The binder covers a mixed surface of helices, strands and loops, where aromatic side chains lie near acidic ones. That surface belongs to an AraC effector-binding domain-containing protein from Vibrionaceae, and the binder is a nanobody with three binding loops, CDR1 to CDR3. Structures and effects on binding all come from computation, with nothing measured.

Target sequence: MDVKQTTLGTVLCIRKHLTLPEVGHVSQDCCSAILDIIDRSALTVTGPWHFVSYGLPDDTESEFEIEFCLPVVGDGPEALAHQAEYHTLPAFRCATRQYSGELSGLFEHGYRPLLEAIKAEGYELTGESREVYHQWFGPGSADNVIEIQFGIRDAD

Starting nanobody: EVQLVESGGGLVQPGGSLRLSCAASGRSDRGIAMGWYRQAPGKGRELVAGIDWVTGTKGYADSVKGRFTISRDNAKNTLYLQMNSLRPEDTAVYYCAFQGGPLAFLLKGTDAYWGQGTLVTVSS

Predicted starting complex, target first:
């Protein structure tokens, strides 16, 4: 577990309010829409996908807010299709863990150890979390590199 | 909606070569990742090769490294798999897939768009 502060700058994003079972197909649709916008513009991608969650649940029934974000620079259209928007993400203090492997191992080898370490250190969760896809080849690849970030603050 | 059509399979002798193609229609084939999977009889589907769309990085299963090359042609909206030095153990149905990267711990992250597959048989 590492603790850091990140600043991502301007992202092109689509915000959704959904349940965990819906994320798979909604993310595919949203990511495809974001790339279509970039293809038709002078925008340049500057980093990996960031999936930003607010109030990430541990059940399949609770709705939560998620943003599918891709960092960009350049001249893009002021009006965007597909409910996309430009967003500048604020500075983010987080506890982080990088996981390498198949998607099926992400909880046991990524989320669980990170959440246990956060609790052991006595941090409070802010409610914001992110998945950063440094390297993504699909759910069955052993070569995926996914960074999990939980927003933290000191207990007081 | 994305439709994926694989082609280029066939019967080939050991040591031979084939080039598989995957044509995508509808949305771009550039989601988060695009890749080739294979399924041998009685076995599970395994990743053979993938491209990370954002970084451009290519990944290969250890069993095919140095023999297979993944590539794409954005103008033709087509993904390719060049397969060289084929072996009998490469016999399988080959699928292309468009992949998302969902949150994992409660998700069915395997809901990829799949094509119908193309059969590759490597036999003397």
């Amino acid at each position: 577990m590492d603790v850091k502060q990140t600043t991502l700058g301007t992202v092109l994003c689509i915000r959704k309010h959904l349940t965990l079972p819906e994320v798979g197909h909604v993310s595919q649709d949203c990511c495809s829409a974001i790339l279509d916008i970039i293809d038709r513009s002078a925008l340049t991608v500057t980093g990996p996908w960031h999936f930003v969650s607010y109030g990430l649940p541990d059940d399949t029934e609770s709705e939560f807010e998620i943003e599918f974000c891709l960092p960009v620079v350049g001249d893009g259209p002021e009006a965007l299709a597909h409910q996309a928007e430009y967003h500048t993400l604020p500075a983010f203090r987080c506890a982080t863990r990088q996981y390498s492997g198949e998607l099926s191992g992400l909880f046991e080898h990524g989320y669980r150890p990170l959440l246990e370490a956060i609790k052991a250190e006595g941090y409070e969760l802010t409610g914001e979390s992110r998945e950063v896809y440094h390297q993504w080849f699909g759910p069955g690849s052993a070569d995926n590199v996914i960074e999990i970030q939980f927003g933290i603050r000191d207990a007081d | 909606e994305v439709q994926l059509v694989e082609s280029g399979g066939g019967l080939v002798q050991p040591g031979g070569s084939l080039r598989l193609s995957c044509a995508a229609s509808g949305r771009s084939d550039r989601g988060i990742a695009m890749g080739w999977y294979r399924q041998a009889p009685g076995k599970g589907r395994e990743l053979v090769a993938g491209i990370d769309w954002v970084t451009g990085t290519k990944g290969y299963a250890d069993s095919v490294k140095g023999r297979f090359t993944i590539s794409r042609d954005n103008a033709k909206n087509t993904l390719y798999l060049q397969m060289n030095s084929l072996r009998p153990e490469d016999t399988a149905v080959y699928y292309c897939a468009f992949q998302g990267g969902p949150l994992a711990f409660l998700l069915k992250g395997t809901d990829a768009y799949w094509g119908q597959g193309t059969l590759v048989t490597v036999s003397s």

Residues are numbered sequentially along each chain, without an antibody numbering scheme. Each trial is compared with the working design, the best so far.

## Trial 1: positions 105 and 113

Does p.Phe105Leu + p.Tyr113Glu weaken or strengthen the predicted association? It weakens it. In CDR3, Phe105 has no steady partner, while Tyr113 rests against target Gln28. The variant cannot be placed reliably, so its contacts are unknown, and either replacement could be responsible.

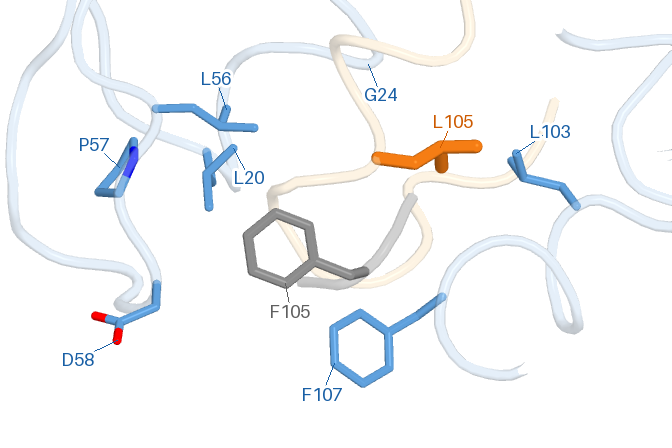
The p.Phe105Leu replacement, laid onto the earlier pose near target Leu56, Asp58 and Phe107, with the old side chain gray, the new orange and target residues blue. Throughout, dashed lines are the polar contacts of just the one model drawn; the text goes by what most predictions agree on, which may be fewer bonds.

## Trial 2: positions 28 and 104

True or false: with p.Ser28Leu + p.Ala104Trp, predicted binding falls? True. Ser28 in CDR1 only grazes target Ser32, as Ala104 in CDR3 does target Glu131. Both replacements add greasy bulk, but the resulting pose is uncertain and their effects cannot be separated.

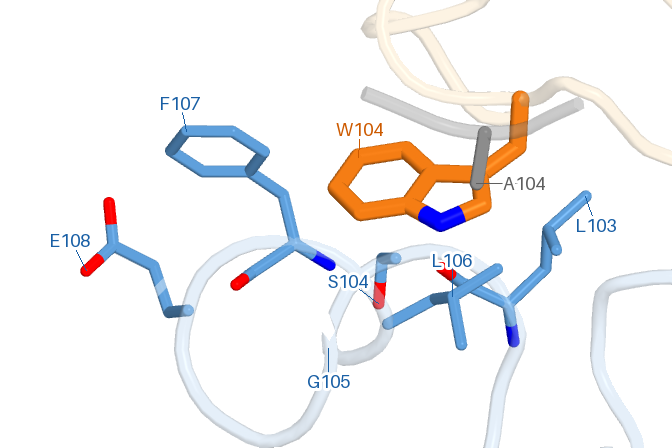
The p.Ala104Trp replacement near target Leu103, Leu106 and Phe107.

## Trial 3: position 101

Would p.Gly101Arg bind better or worse? Worse, by prediction. Gly101 in CDR3 lightly touches target Ser27 and Phe51, and the arginine variant finds no dependable pose. A long, charged side chain may have no room here.

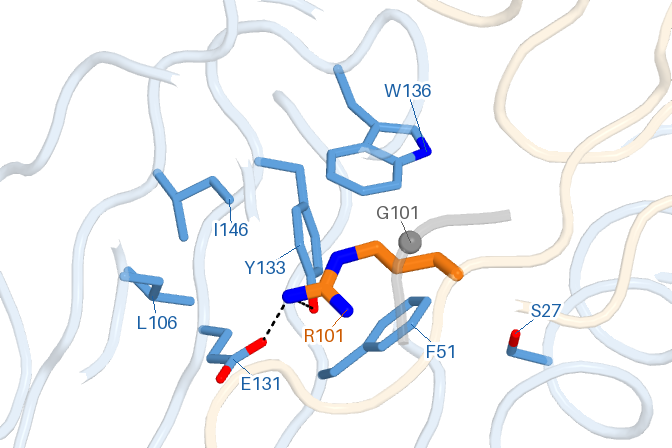
The p.Gly101Arg replacement near target Ser27, Phe51 and Trp136.

## Trial 4: position 113

Is p.Tyr113Ile expected to bind worse? No, about equally. The tyrosine's contact with target Gln28 may be dispensable, although doubt remains because the isoleucine variant's placement is unreliable. Tyr113 stays.

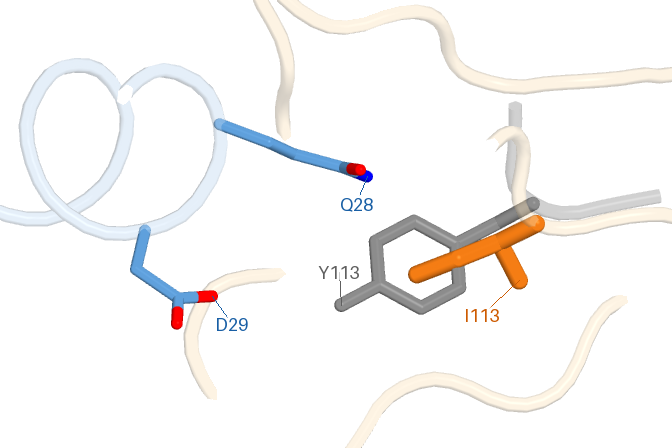
The p.Tyr113Ile replacement beside target Gln28 and Asp29.

## Trial 5: position 57

Does p.Thr57Asn weaken or strengthen the modelled association? It strengthens it. Thr57 in CDR2 lies against target Phe137. Asparagine keeps that contact and adds a hydrogen bond to target Gln135, plausibly because its amide reaches farther than threonine's hydroxyl. CDR3 gains too, with binder Leu103 now meeting target Leu56 and making a backbone hydrogen bond to target Glu131. Asn57 joins the working design.

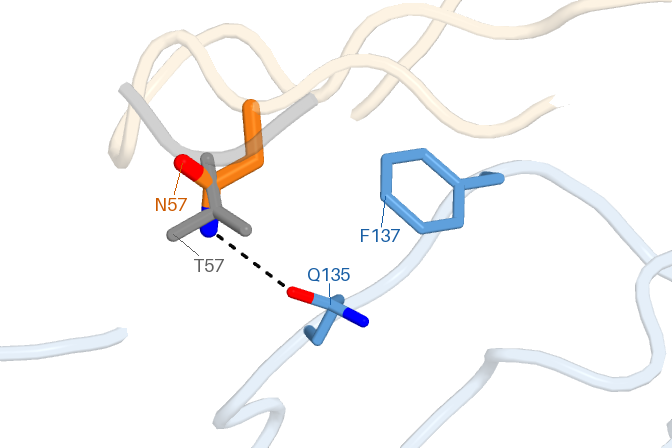
The p.Thr57Asn replacement beside target Gln135 and Phe137.

## Trial 6: positions 52 and 54

True or false: p.Asp52Pro + p.Val54Ile lowers predicted binding? True, and by a wide margin. In CDR2, Asp52 hydrogen-bonds to the backbone of target Trp136 and leans on Phe137, while Val54 meets target Trp49 and Leu70. The variant has no trustworthy pose. Proline cannot supply that side-chain hydrogen bond and constrains the loop, making it a suspect, but isoleucine may share the blame.

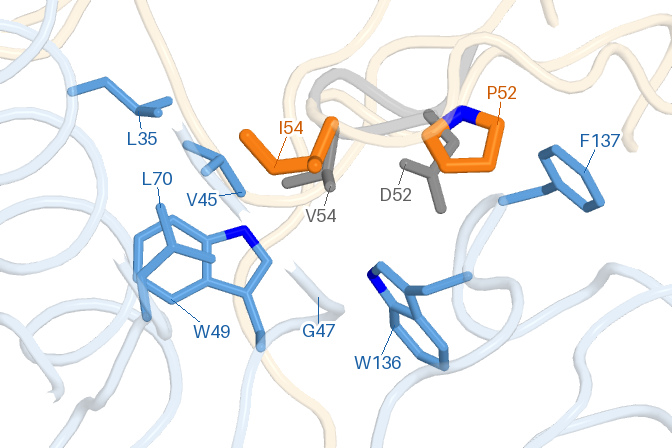
The p.Asp52Pro + p.Val54Ile replacements near target Trp49, Leu70, Trp136 and Phe137.

## Trial 7: position 51

Would p.Ile51Gln be predicted to bind better or worse? Neither; about the same. Both side chains at this CDR2 position merely brush target Phe137, which probably explains why added polarity matters so little. Ile51 stays.

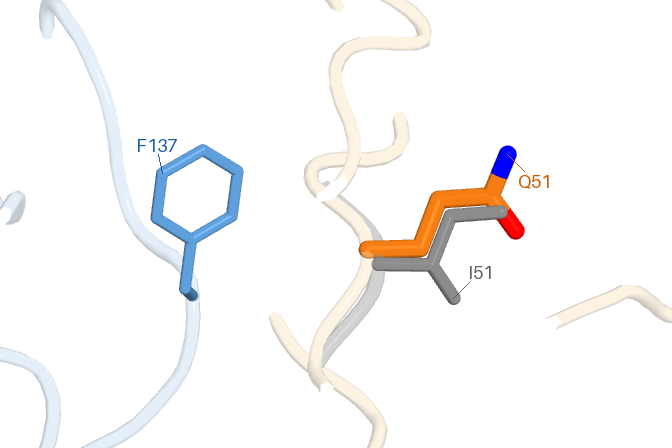
The p.Ile51Gln replacement near target Phe137.

## Trial 8: position 33

Is p.Ala33His going to bind worse? Yes, far worse, the prediction says. Ala33 in CDR1 tucks against target Trp136 and Phe137, and with histidine the complex cannot be modelled with confidence. A space that suits a methyl group is probably too tight for a ring.

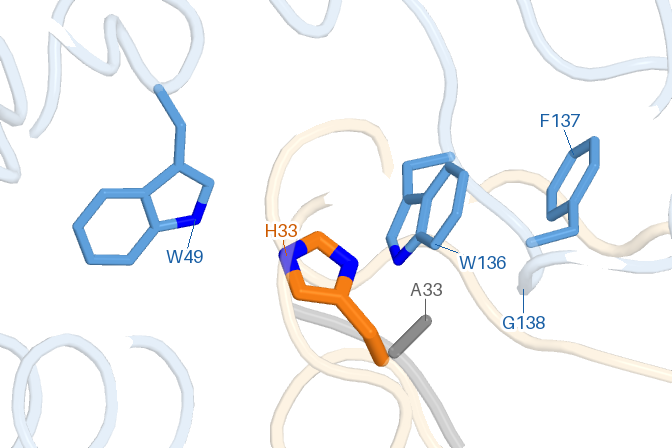
The p.Ala33His replacement beside target Trp136 and Phe137.

## Trial 9: positions 59 and 107

Does p.Gly59Tyr + p.Leu107Glu weaken or strengthen the computed association? It strengthens it. Gly59 in CDR2 hardly reaches the target, whereas tyrosine spreads across target Phe137, Ser141 and Asp143. In CDR3, Leu107 gives up its contact with target Leu20, and glutamate only skims target Ser104. The ring looks useful, but this trial cannot divide the credit. Both replacements enter the working design.

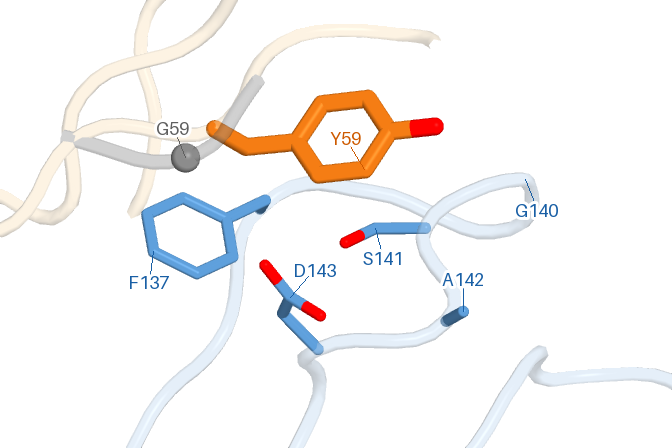
The p.Gly59Tyr replacement beside target Phe137, Ser141 and Asp143.

## Trial 10: position 50

True or false: with p.Gly50Asn, the binder is expected to bind less well? True, much less well. Gly50 in CDR2 just brushes target Phe137. Asparagine presses against that residue and hydrogen-bonds to its backbone, while framework Leu47 of the binder loses touch with it. These contacts do not explain so large a drop, though crowding is possible. An extra hydrogen bond is no guarantee of improvement.

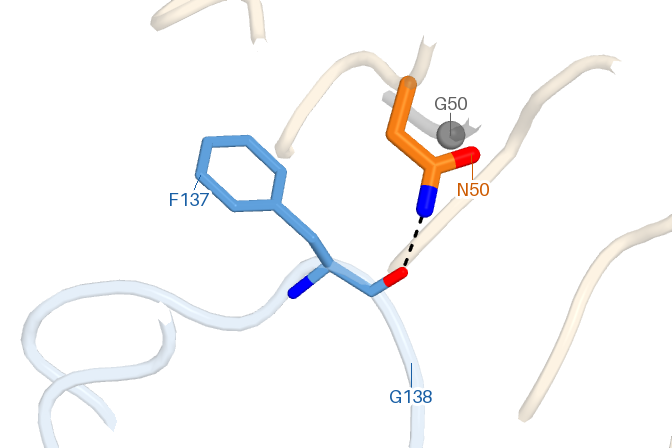
The p.Gly50Asn replacement beside target Phe137 and Gly138.

## Trial 11: position 59

Would p.Tyr59Gly bind better or worse? Worse, as modelled. Tyrosine's coverage of target Phe137, Ser141 and Asp143 shrinks to faint contact with Phe137 and Asp143. Because binder Glu107 remains, this isolates the tyrosine's benefit, which probably comes from laying a broad ring over the target loop. Tyr59 stays.

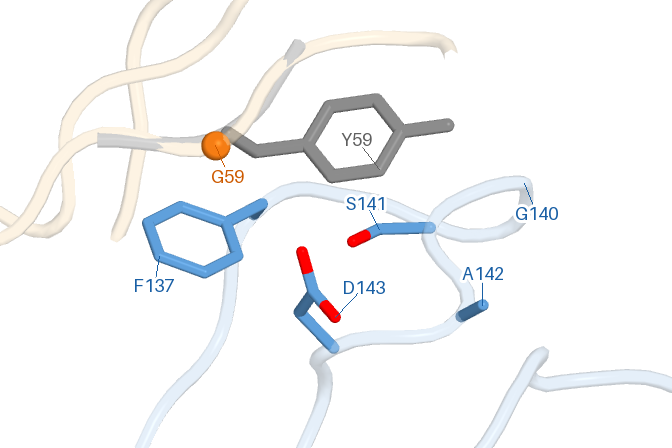
The p.Tyr59Gly replacement beside target Phe137, Ser141 and Asp143.

## Trial 12: position 54

Is p.Val54Leu predicted to bind worse? No, far better. In the working design, Val54 contacts target Trp49, while leucine reaches Pro48 and Leu70 as well. Longer than valine, and branching farther from the backbone than valine or isoleucine, it seems to fill this hydrophobic patch well. CDR1 also shifts, with Ser28 gaining hydrogen bonds to target Gln28 and Asp29, and Ile32 leaving target Phe51 and Trp136. Leu54 is carried forward.

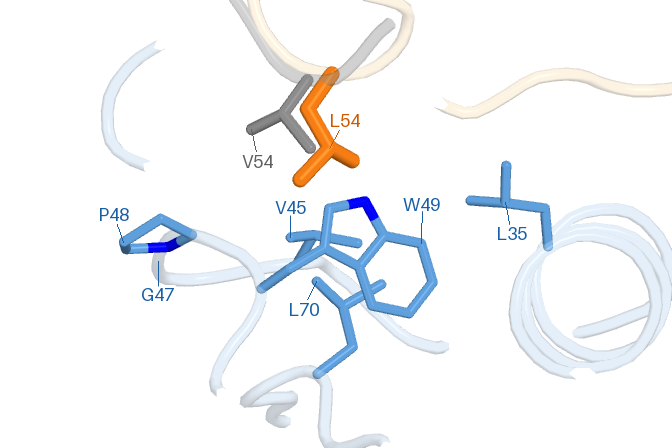
The p.Val54Leu replacement beside target Pro48, Trp49 and Leu70.

## Trial 13: position 100

Does p.Gly100Asp weaken or strengthen the predicted association? It weakens it greatly. Aspartate keeps this CDR3 position's backbone hydrogen bond to target Trp136 and adds contact with target Gly24. However, binder residues 28 to 30 lose backbone hydrogen bonds to target Gln28 and Ser32. The new charged side chain may push the binder out of register with that helix.

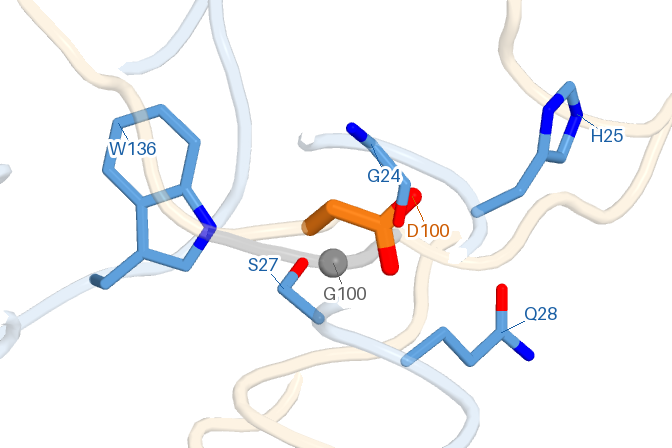
The p.Gly100Asp replacement near target Gly24, Gln28 and Trp136.

## Trial 14: position 28

True or false: p.Ser28Asn reduces computed binding? False; it binds about as well. Asparagine keeps serine's backbone hydrogen bond to target Gln28 and trades the hydrogen bond with target Asp29 for a backbone one with target Ser32. The exchange between these small polar residues appears even, and Ser28 stays.

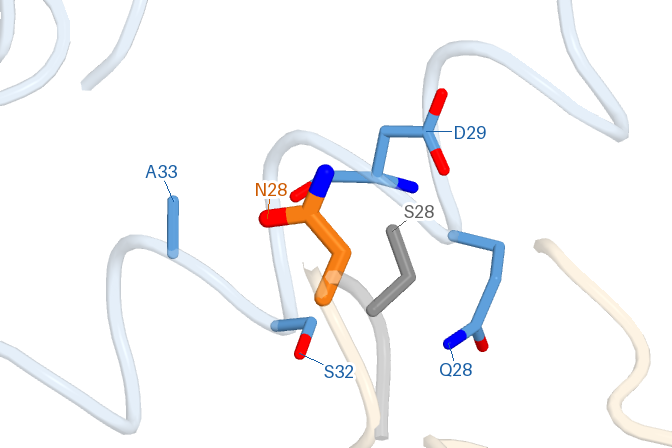
The p.Ser28Asn replacement beside target Gln28, Asp29 and Ser32.

## Trial 15: position 104

Would p.Ala104Leu be expected to bind better or worse? Neither; about the same. Like alanine, leucine touches target Leu56 and makes a backbone hydrogen bond to target Glu131, but it swaps target Leu20 for Tyr111. Gains and losses elsewhere in the binder may also cancel. Ala104 stays.

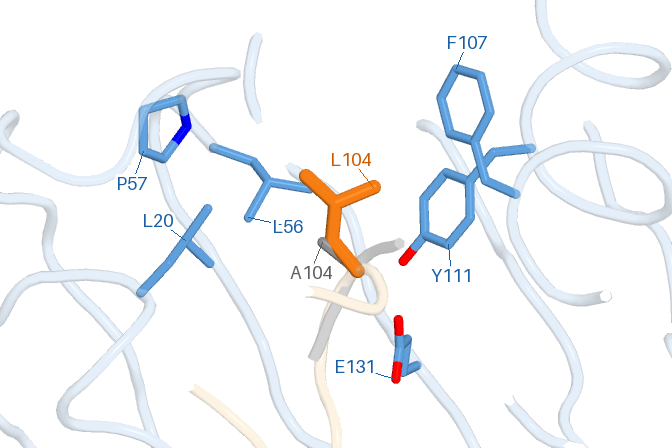
The p.Ala104Leu replacement near target Leu20, Leu56, Tyr111 and Glu131.

## What this target wants

The best design carries p.Val54Leu + p.Thr57Asn + p.Gly59Tyr + p.Leu107Glu. It is predicted to bind far better than the starting nanobody, with a confidently modelled interface.

Final sequence: EVQLVESGGGLVQPGGSLRLSCAASGRSDRGIAMGWYRQAPGKGRELVAGIDWLTGNKYYADSVKGRFTISRDNAKNTLYLQMNSLRPEDTAVYYCAFQGGPLAFLEKGTDAYWGQGTLVTVSS

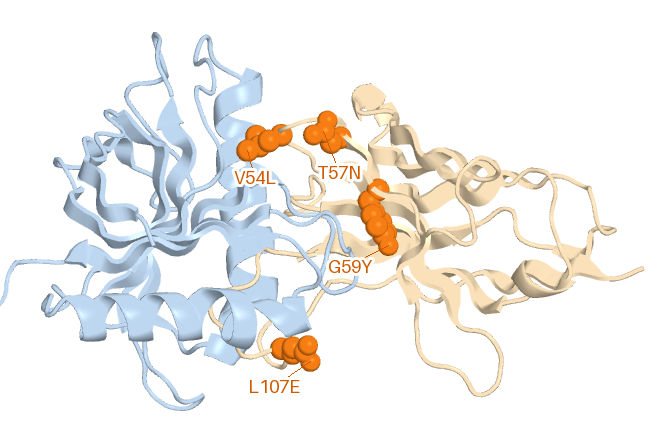
The whole final complex, with the target pale blue, the binder pale orange and side chains that differ from the start as orange spheres.

The predictions favor a CDR2 with leucine at 54 against target Pro48, Trp49 and Leu70, an amide at 57 for target Gln135, and tyrosine at 59 over target Phe137, Ser141 and Asp143. The contribution of binder Glu107 is unresolved.

Other binder residues carry the modelled interface without having been tested alone. Asp52 bonds to the backbone of target Trp136, and Arg30 forms salt bridges with target Asp36 and Asp39. Binder Pro102, Leu103 and Phe105 cover largely hydrophobic target residues, including Leu20, Phe64, Ile66, Phe107 and Tyr133.

Binder positions 28, 51 and 104 tolerate the single replacements tried but gain nothing, as does 113, less certainly. Above all, the predictions favor keeping Ala33, Gly50, Gly100 and Gly101 small. Avoid bulk or charge at these binder positions near target Trp136 and Phe137, even when it promises a new contact.